# Mutating a nanobody against a TnsA endonuclease domain protein

The target was a TnsA endonuclease N-terminal domain-containing protein from Aeromonas.

Target sequence: MKQKMVKQPIITDAEIAKTERYNRDIQAWGYRPWVTVRQSHTHGQGQIVYSHKTKREHHLLSRGERRPFFYFEHDPTVIDILEQYPLPLHKTLEIAASLNIVHPGNYKERGNHGGRIPAKTMTQDFFSVEAIR

Starting nanobody: QVQLQESGGGLVQAGDSLRLSCAASGRTVDKYGMGWFRQAPGKEREFVAASLVENRYADSVKGRFTISRNNAKNTVYLQMNSLKPEDTAVYYCVARKMDGGGYGSLEDAEEYWGQGTQVTVSS

A model of the two together, with the target as the first chain:
């Protein structure tokens, strides 16, 4: 049987504005994760951990993130640790379409956009910045 | 409610210096991040400098511009040296309340902007 193409969520003006604000914020005020422990439902697994390497608190949203964080903290080639790093929404939508899988969306907001689902920005658990020799 | 008023803009020659001031009123801004953004005609608003825990600068102005603040006067300053024609823009003061958490939500309402002051640098 022919596989049906899945319907993708849309990029909203609200999500674009949120991204633009985020980019201004990190440039002016320093890195922050896209999603903090306070902003997430971690089921008690979230932890805020200080890094002597980056000189800031880091938001780990699950216990599974503790081991990679510890590895980066003690890796001498790593100079920065960017937890919950937001991925470009247009790229993740392109990838989801090419794989014929449903991109994450804010399904609680379906009625707010003419029956279309707003796309939700995906994050990478960590993006490490390494020294270049 | 925070009101921000920029001053000190004007027309200058390349290589000149200017000092911008941003006076805040309504409440003290000692717990706020204070900064400067600029917008040239036909371009998007871009970050220039910010003062919070430490001072931050856009790469294009680093070494030429210095941000400072006087909390007793509720005022932030931008000292602009070695001005170039590409520095021509409207300069906006911004005050942003920092809560120690992330800002990934459009629901954060504690950001205030001034009306802007024009800086024009002729060659």

All structures and binding outcomes here were computed, and none was measured in the lab.

## 1. G35L/D108Y

Predicted affinity fell sharply with G35L/D108Y. In the binder, Gly35 of CDR1 had grazed target Trp29, and Asp108 of CDR3 had made a backbone hydrogen bond to target Arg21. The mutant could not be placed reliably on the target. Leucine may have crowded the tryptophan, but the two mutations could not be judged separately.

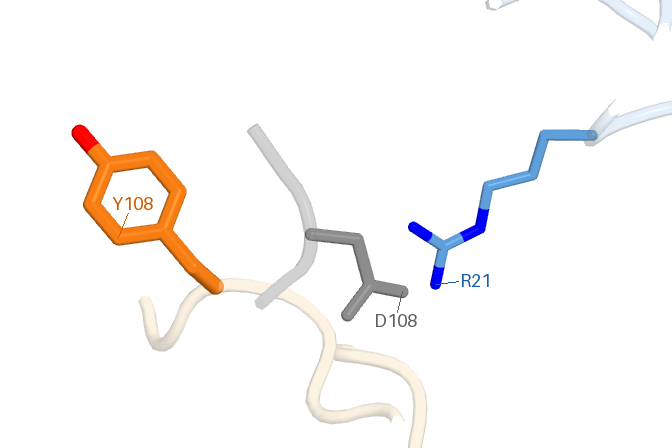
D108Y overlaid on the parent pose near target Arg21, with the old side chain gray, the new one orange and target residues blue. Throughout, dashed lines are the polar contacts of just the one model drawn; the text follows the consensus of the predictions, so the two can differ.

## 2. R96Q/D108I

The CDR3 mutant R96Q/D108I was a poorer predicted binder. The binder's Arg96 had formed a salt bridge with target Asp25 and rested against Trp29, despite lying near the target's positive Arg21 and Arg32. Glutamine cannot form that bridge, a plausible cost, although Asp108 changed too and no dependable pose emerged.

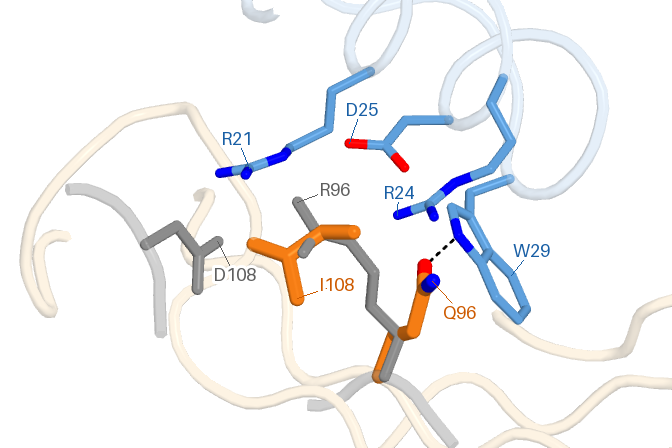
R96Q/D108I with target Arg21, Arg24, Asp25 and Trp29.

## 3. R56V

R56V, in CDR2, was predicted to be strongly deleterious. The arginine had lain against target Trp29, and with valine the binding mode became uncertain. A short, branched side chain probably could not match arginine's reach or its ability to stack on an aromatic ring.

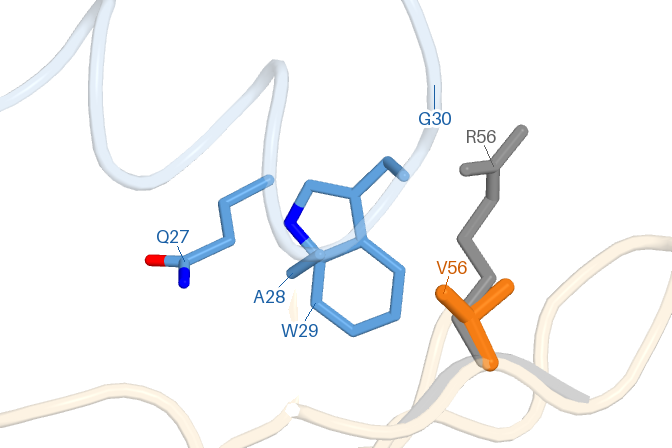
R56V overlaid on the parent pose, with target Gln27, Ala28, Trp29 and Gly30.

## 4. R56T

R56T also reduced predicted binding relative to the parent sequence, though less severely. Again the complex could not be modelled with confidence. Threonine is a polar residue of valine's shape, so the two results suggested that this position needed length or charge that neither offered.

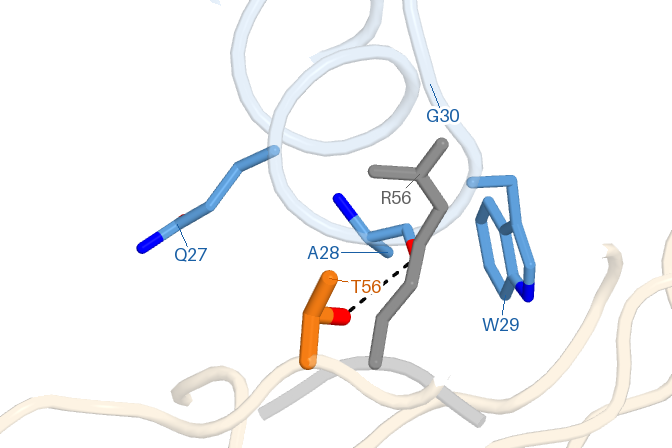
R56T with target Gln27, Ala28, Trp29 and Gly30.

## 5. D108T

D108T left predicted binding essentially unchanged and was not kept. Threonine gave up the backbone hydrogen bond to target Arg21 and only brushed Arg38. In possible compensation, binder Ser105 gained a hydrogen bond to target Gln39, and binder Leu106 met target Tyr22 and Arg32. The aspartate itself thus appeared dispensable.

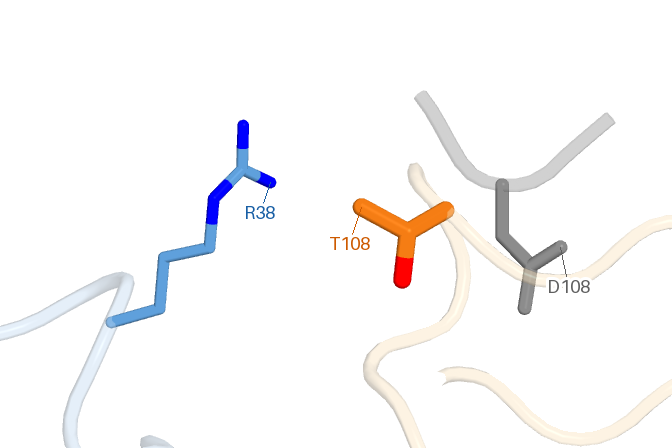
D108T near target Arg38, with the parent overlaid on the new pose.

## 6. G104P

Predicted affinity rose with G104P, which became the parent sequence. The CDR3 glycine had scarcely reached target Arg32 and Gln39, whereas proline packed against Asp25 and Trp29 and made a backbone hydrogen bond to Arg32. The nanobody shifted, giving its Asp99 a salt bridge to target Arg32 and bringing its Tyr103 and Arg56 against target Pro33 and Gly30, respectively. Proline probably helped by adding a compact nonpolar surface and stiffening the loop.

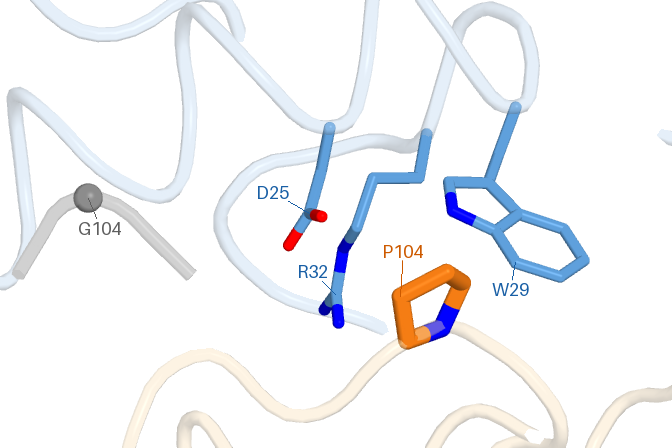
G104P with target Asp25, Trp29 and Arg32, the parent overlaid on the new pose.

## 7. R96F/P104L

R96F/P104L was expected to be a much weaker binder. Both original residues had contacted target Asp25 and Trp29, and without them no convincing pose was found. Phenylalanine removed the charge needed for the salt bridge, while leucine removed proline's backbone constraint. Either could have been responsible.

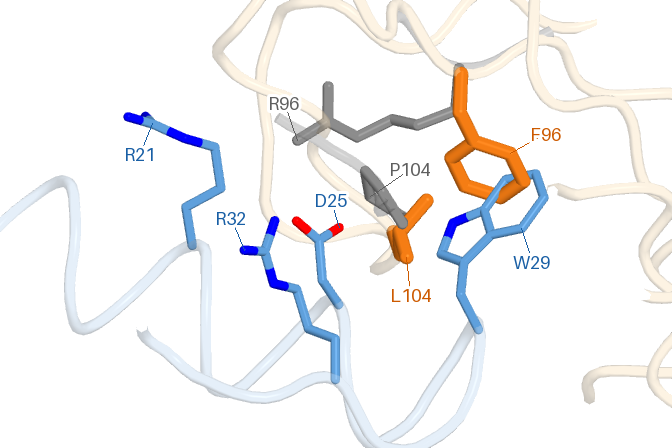
R96F/P104L overlaid on the parent pose, with target Arg21, Asp25, Trp29 and Arg32.

## 8. D99F

With D99F in CDR3, predicted affinity fell. Aspartate had paired with target Arg32 and hydrogen-bonded to Gln39, but phenylalanine only skimmed Arg38. The binder moved, gaining framework contacts with target Arg24 and Gln27 while its Leu106 lost a backbone hydrogen bond to target Arg21. Negative charge seemed to suit this spot better than aromatic bulk.

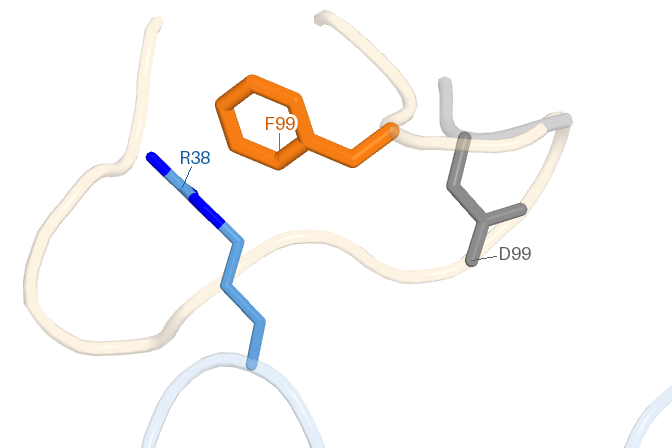
D99F near target Arg38, with the parent overlaid on the new pose.

## 9. G101H

G101H improved predicted binding and was carried forward alongside G104P. This CDR3 glycine had made only marginal contact with target Arg38. Histidine reached across the target's Thr36, Arg38 and His59, so its ring probably helped by covering unused surface. Elsewhere, binder Met98 settled against target Trp29, although binder Glu111 came close to the similarly charged target Asp25.

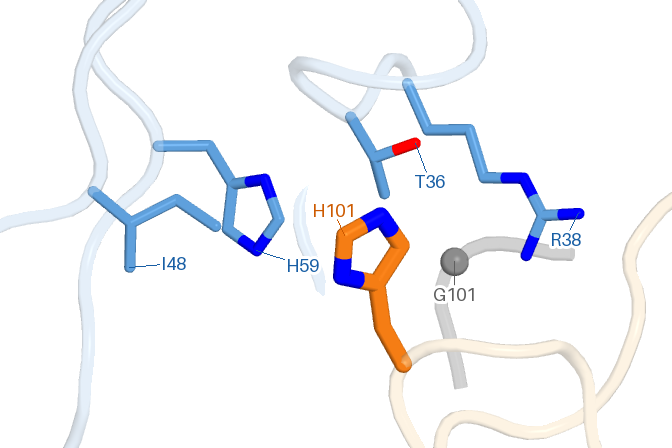
G101H with target Thr36, Arg38, Ile48 and His59.

## 10. L106P

L106P was predicted to be deleterious. The CDR3 leucine had nestled among target Lys18, Tyr22, Arg32 and Trp34, with a backbone hydrogen bond to Arg21. In a shifted pose, proline contacted only target Thr36, which binder His101 no longer reached, and binder Asp99 lost its salt bridge. Proline is shorter and has no backbone NH, which may explain why it could not replace leucine.

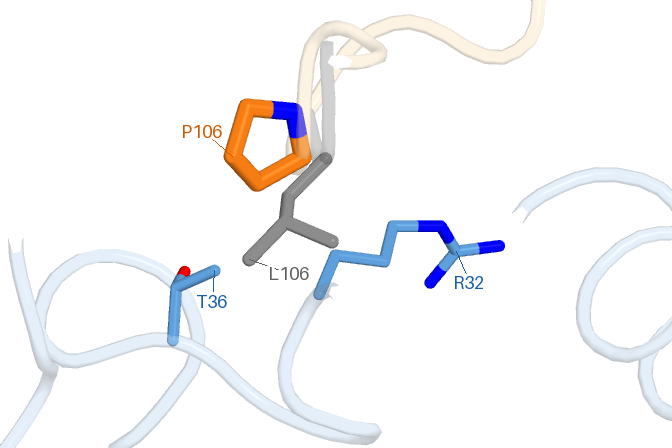
L106P with target Arg32 and Thr36, the parent overlaid on the new pose.

## 11. V53R

V53R, in CDR2, was predicted to be neutral, so the parent sequence stayed as it was. Valine had no consistent partner, while arginine formed a salt bridge with target Glu57. The new contact did not explain the flat result, though such bridges often barely repay the cost of shedding water.

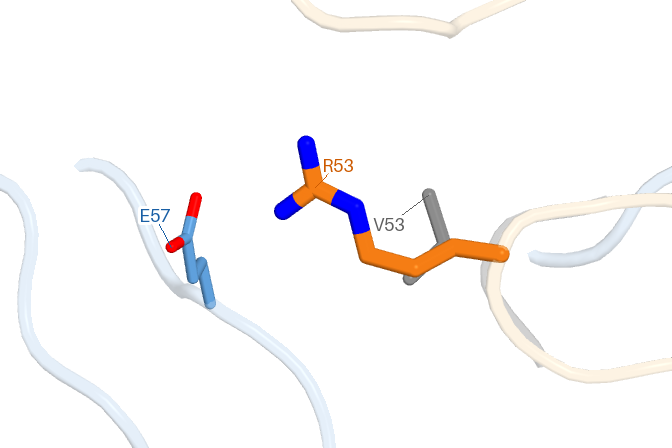
V53R with target Glu57.

## 12. L52S/G100E

L52S/G100E was a better predicted binder, and both mutations entered the parent sequence. In CDR2, serine gave up leucine's contact with target Trp29. In CDR3, glutamate found no lasting partner where glycine had grazed target Arg38, and binder His101 lost its contact with that arginine. The contacts therefore did not account for the gain, and neither mutation was tested alone.

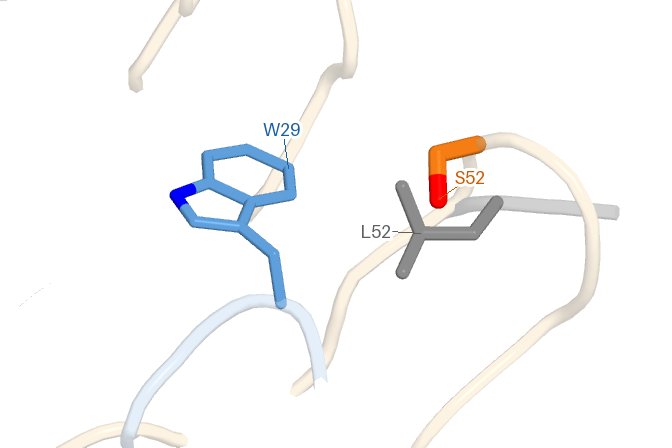
L52S with target Trp29.

## 13. M98L/S105G

Predicted binding was greatly reduced by M98L/S105G, both in CDR3. Leucine lost methionine's contact with target Trp29, while position 105 touched the target only lightly before and after. Binder His101 also left target Thr36 and His59, and binder Tyr103 left target Pro33. A branched leucine, a more flexible glycine or both may have unsettled the loop.

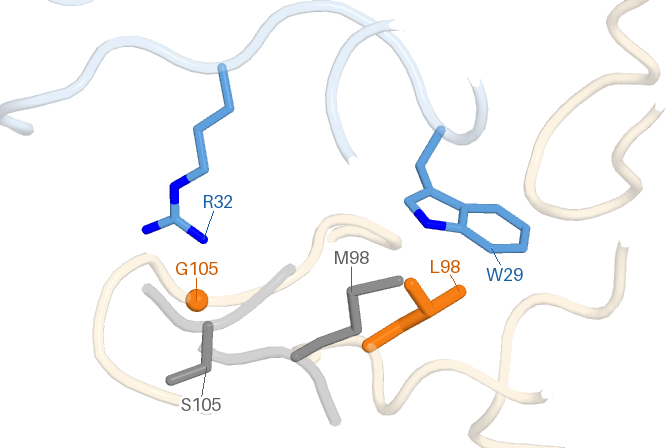
M98L/S105G with target Trp29 and Arg32.

## 14. G33D/L106F

G33D/L106F caused a steep fall in predicted affinity. The new CDR1 aspartate pressed against target Trp29, which glycine had hardly touched. Phenylalanine traded leucine's contacts with target Lys18, Arg21, Tyr22 and Trp34 for Arg32 alone. The pose moved, and binder Met98 and Asp99 lost their partners. Charge beside the tryptophan and extra bulk at binder position 106 were both plausible causes.

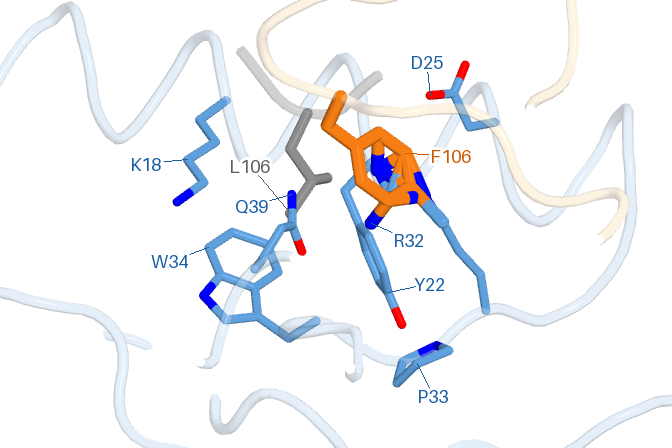
L106F with target Lys18, Tyr22, Asp25, Arg32, Pro33, Trp34 and Gln39.

## 15. G33A

G33A was expected to be a weaker binder. Alanine gained a contact with target Trp29, but binder Met98 lost its own. Aspartate at this position had been accompanied by the same exchange, suggesting that even a methyl group competed with the methionine for room.

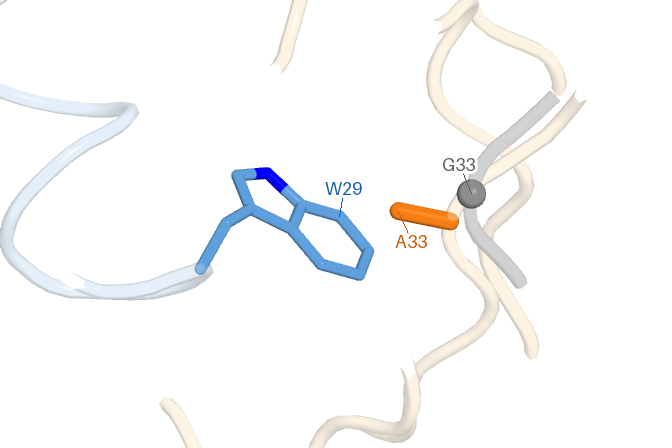
G33A with target Trp29.

## 16. Y103T/L106I

Y103T/L106I, in CDR3, was a far poorer predicted binder. Tyrosine had covered target Arg32, Pro33, Thr36 and His59 and hydrogen-bonded to the histidine, whereas threonine just brushed Tyr31 and Arg32. As the binder repositioned, isoleucine left leucine's site for target Arg32, Pro33, Thr36 and Gln39, and binder Arg56 lost its hydrogen bond to the backbone of target Ala28. Losing the aromatic ring was probably costly, but the isoleucine may have contributed too.

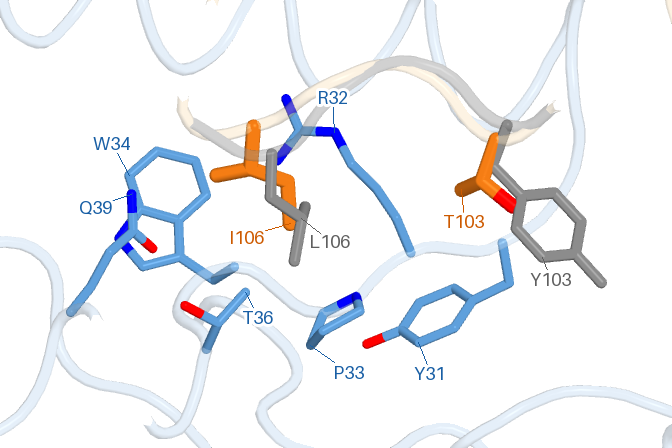
Y103T/L106I with target Tyr31, Arg32, Pro33, Trp34, Thr36 and Gln39, the parent overlaid on the new pose.

## 17. A50F

A50F, in CDR2, was predicted to be highly deleterious. Phenylalanine still contacted target Trp29, but its neighbors rearranged. The binder's Phe37 and Phe47 now met the tryptophan while its Val94 lost it, and its Arg56 switched hydrogen-bond partners from the backbone of target Ala28 to that of Trp29. The ring probably overfilled a space suited to alanine.

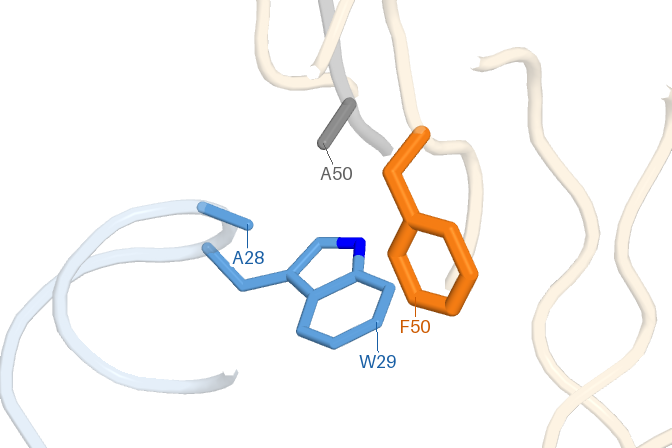
A50F with target Ala28 and Trp29.

## The final design and what the target wants

The best design was L52S/G100E/G101H/G104P, a far better predicted binder than the starting nanobody, with a confidently modelled interface.

Final sequence: QVQLQESGGGLVQAGDSLRLSCAASGRTVDKYGMGWFRQAPGKEREFVAASSVENRYADSVKGRFTISRNNAKNTVYLQMNSLKPEDTAVYYCVARKMDEHGYPSLEDAEEYWGQGTQVTVSS

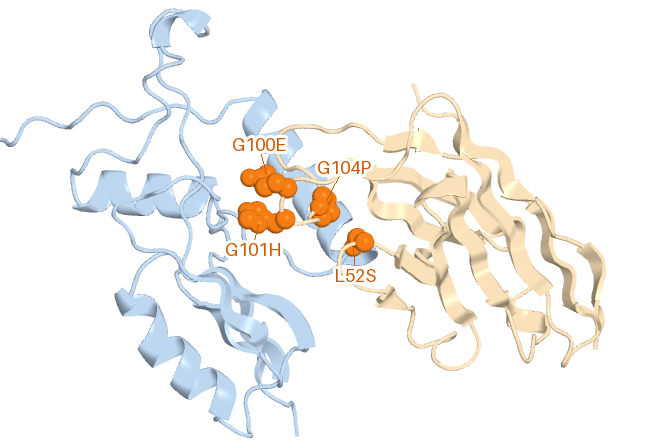
The final complex, with the target pale blue, the binder pale orange and the mutated side chains as orange spheres.

The predictions favored a binder that surrounded target Trp29 without crowding it. On the nanobody, that meant small residues at Gly33 and Ala50, a long side chain at Arg56, and packing from Val94, Arg96, Met98 and a rigid Pro104. Framework Phe37 and Phe47 covered the adjacent target Ala28.

CDR3 supplied the rest. The rings of His101 and Tyr103 lay against target Thr36 and His59, and hydrophobic Leu106 fitted against target Lys18, Tyr22 and Trp34. Opposite charges paired binder Arg96, Asp99 and Glu107 with target Asp25, Arg32 and Lys18, respectively.

The predictions argued against enlarging binder positions 33 or 50, shortening Arg56, trading Asp99 for an aromatic residue or putting proline at 106. A new contact was not enough in itself, and predicted binding often fell when it displaced existing ones.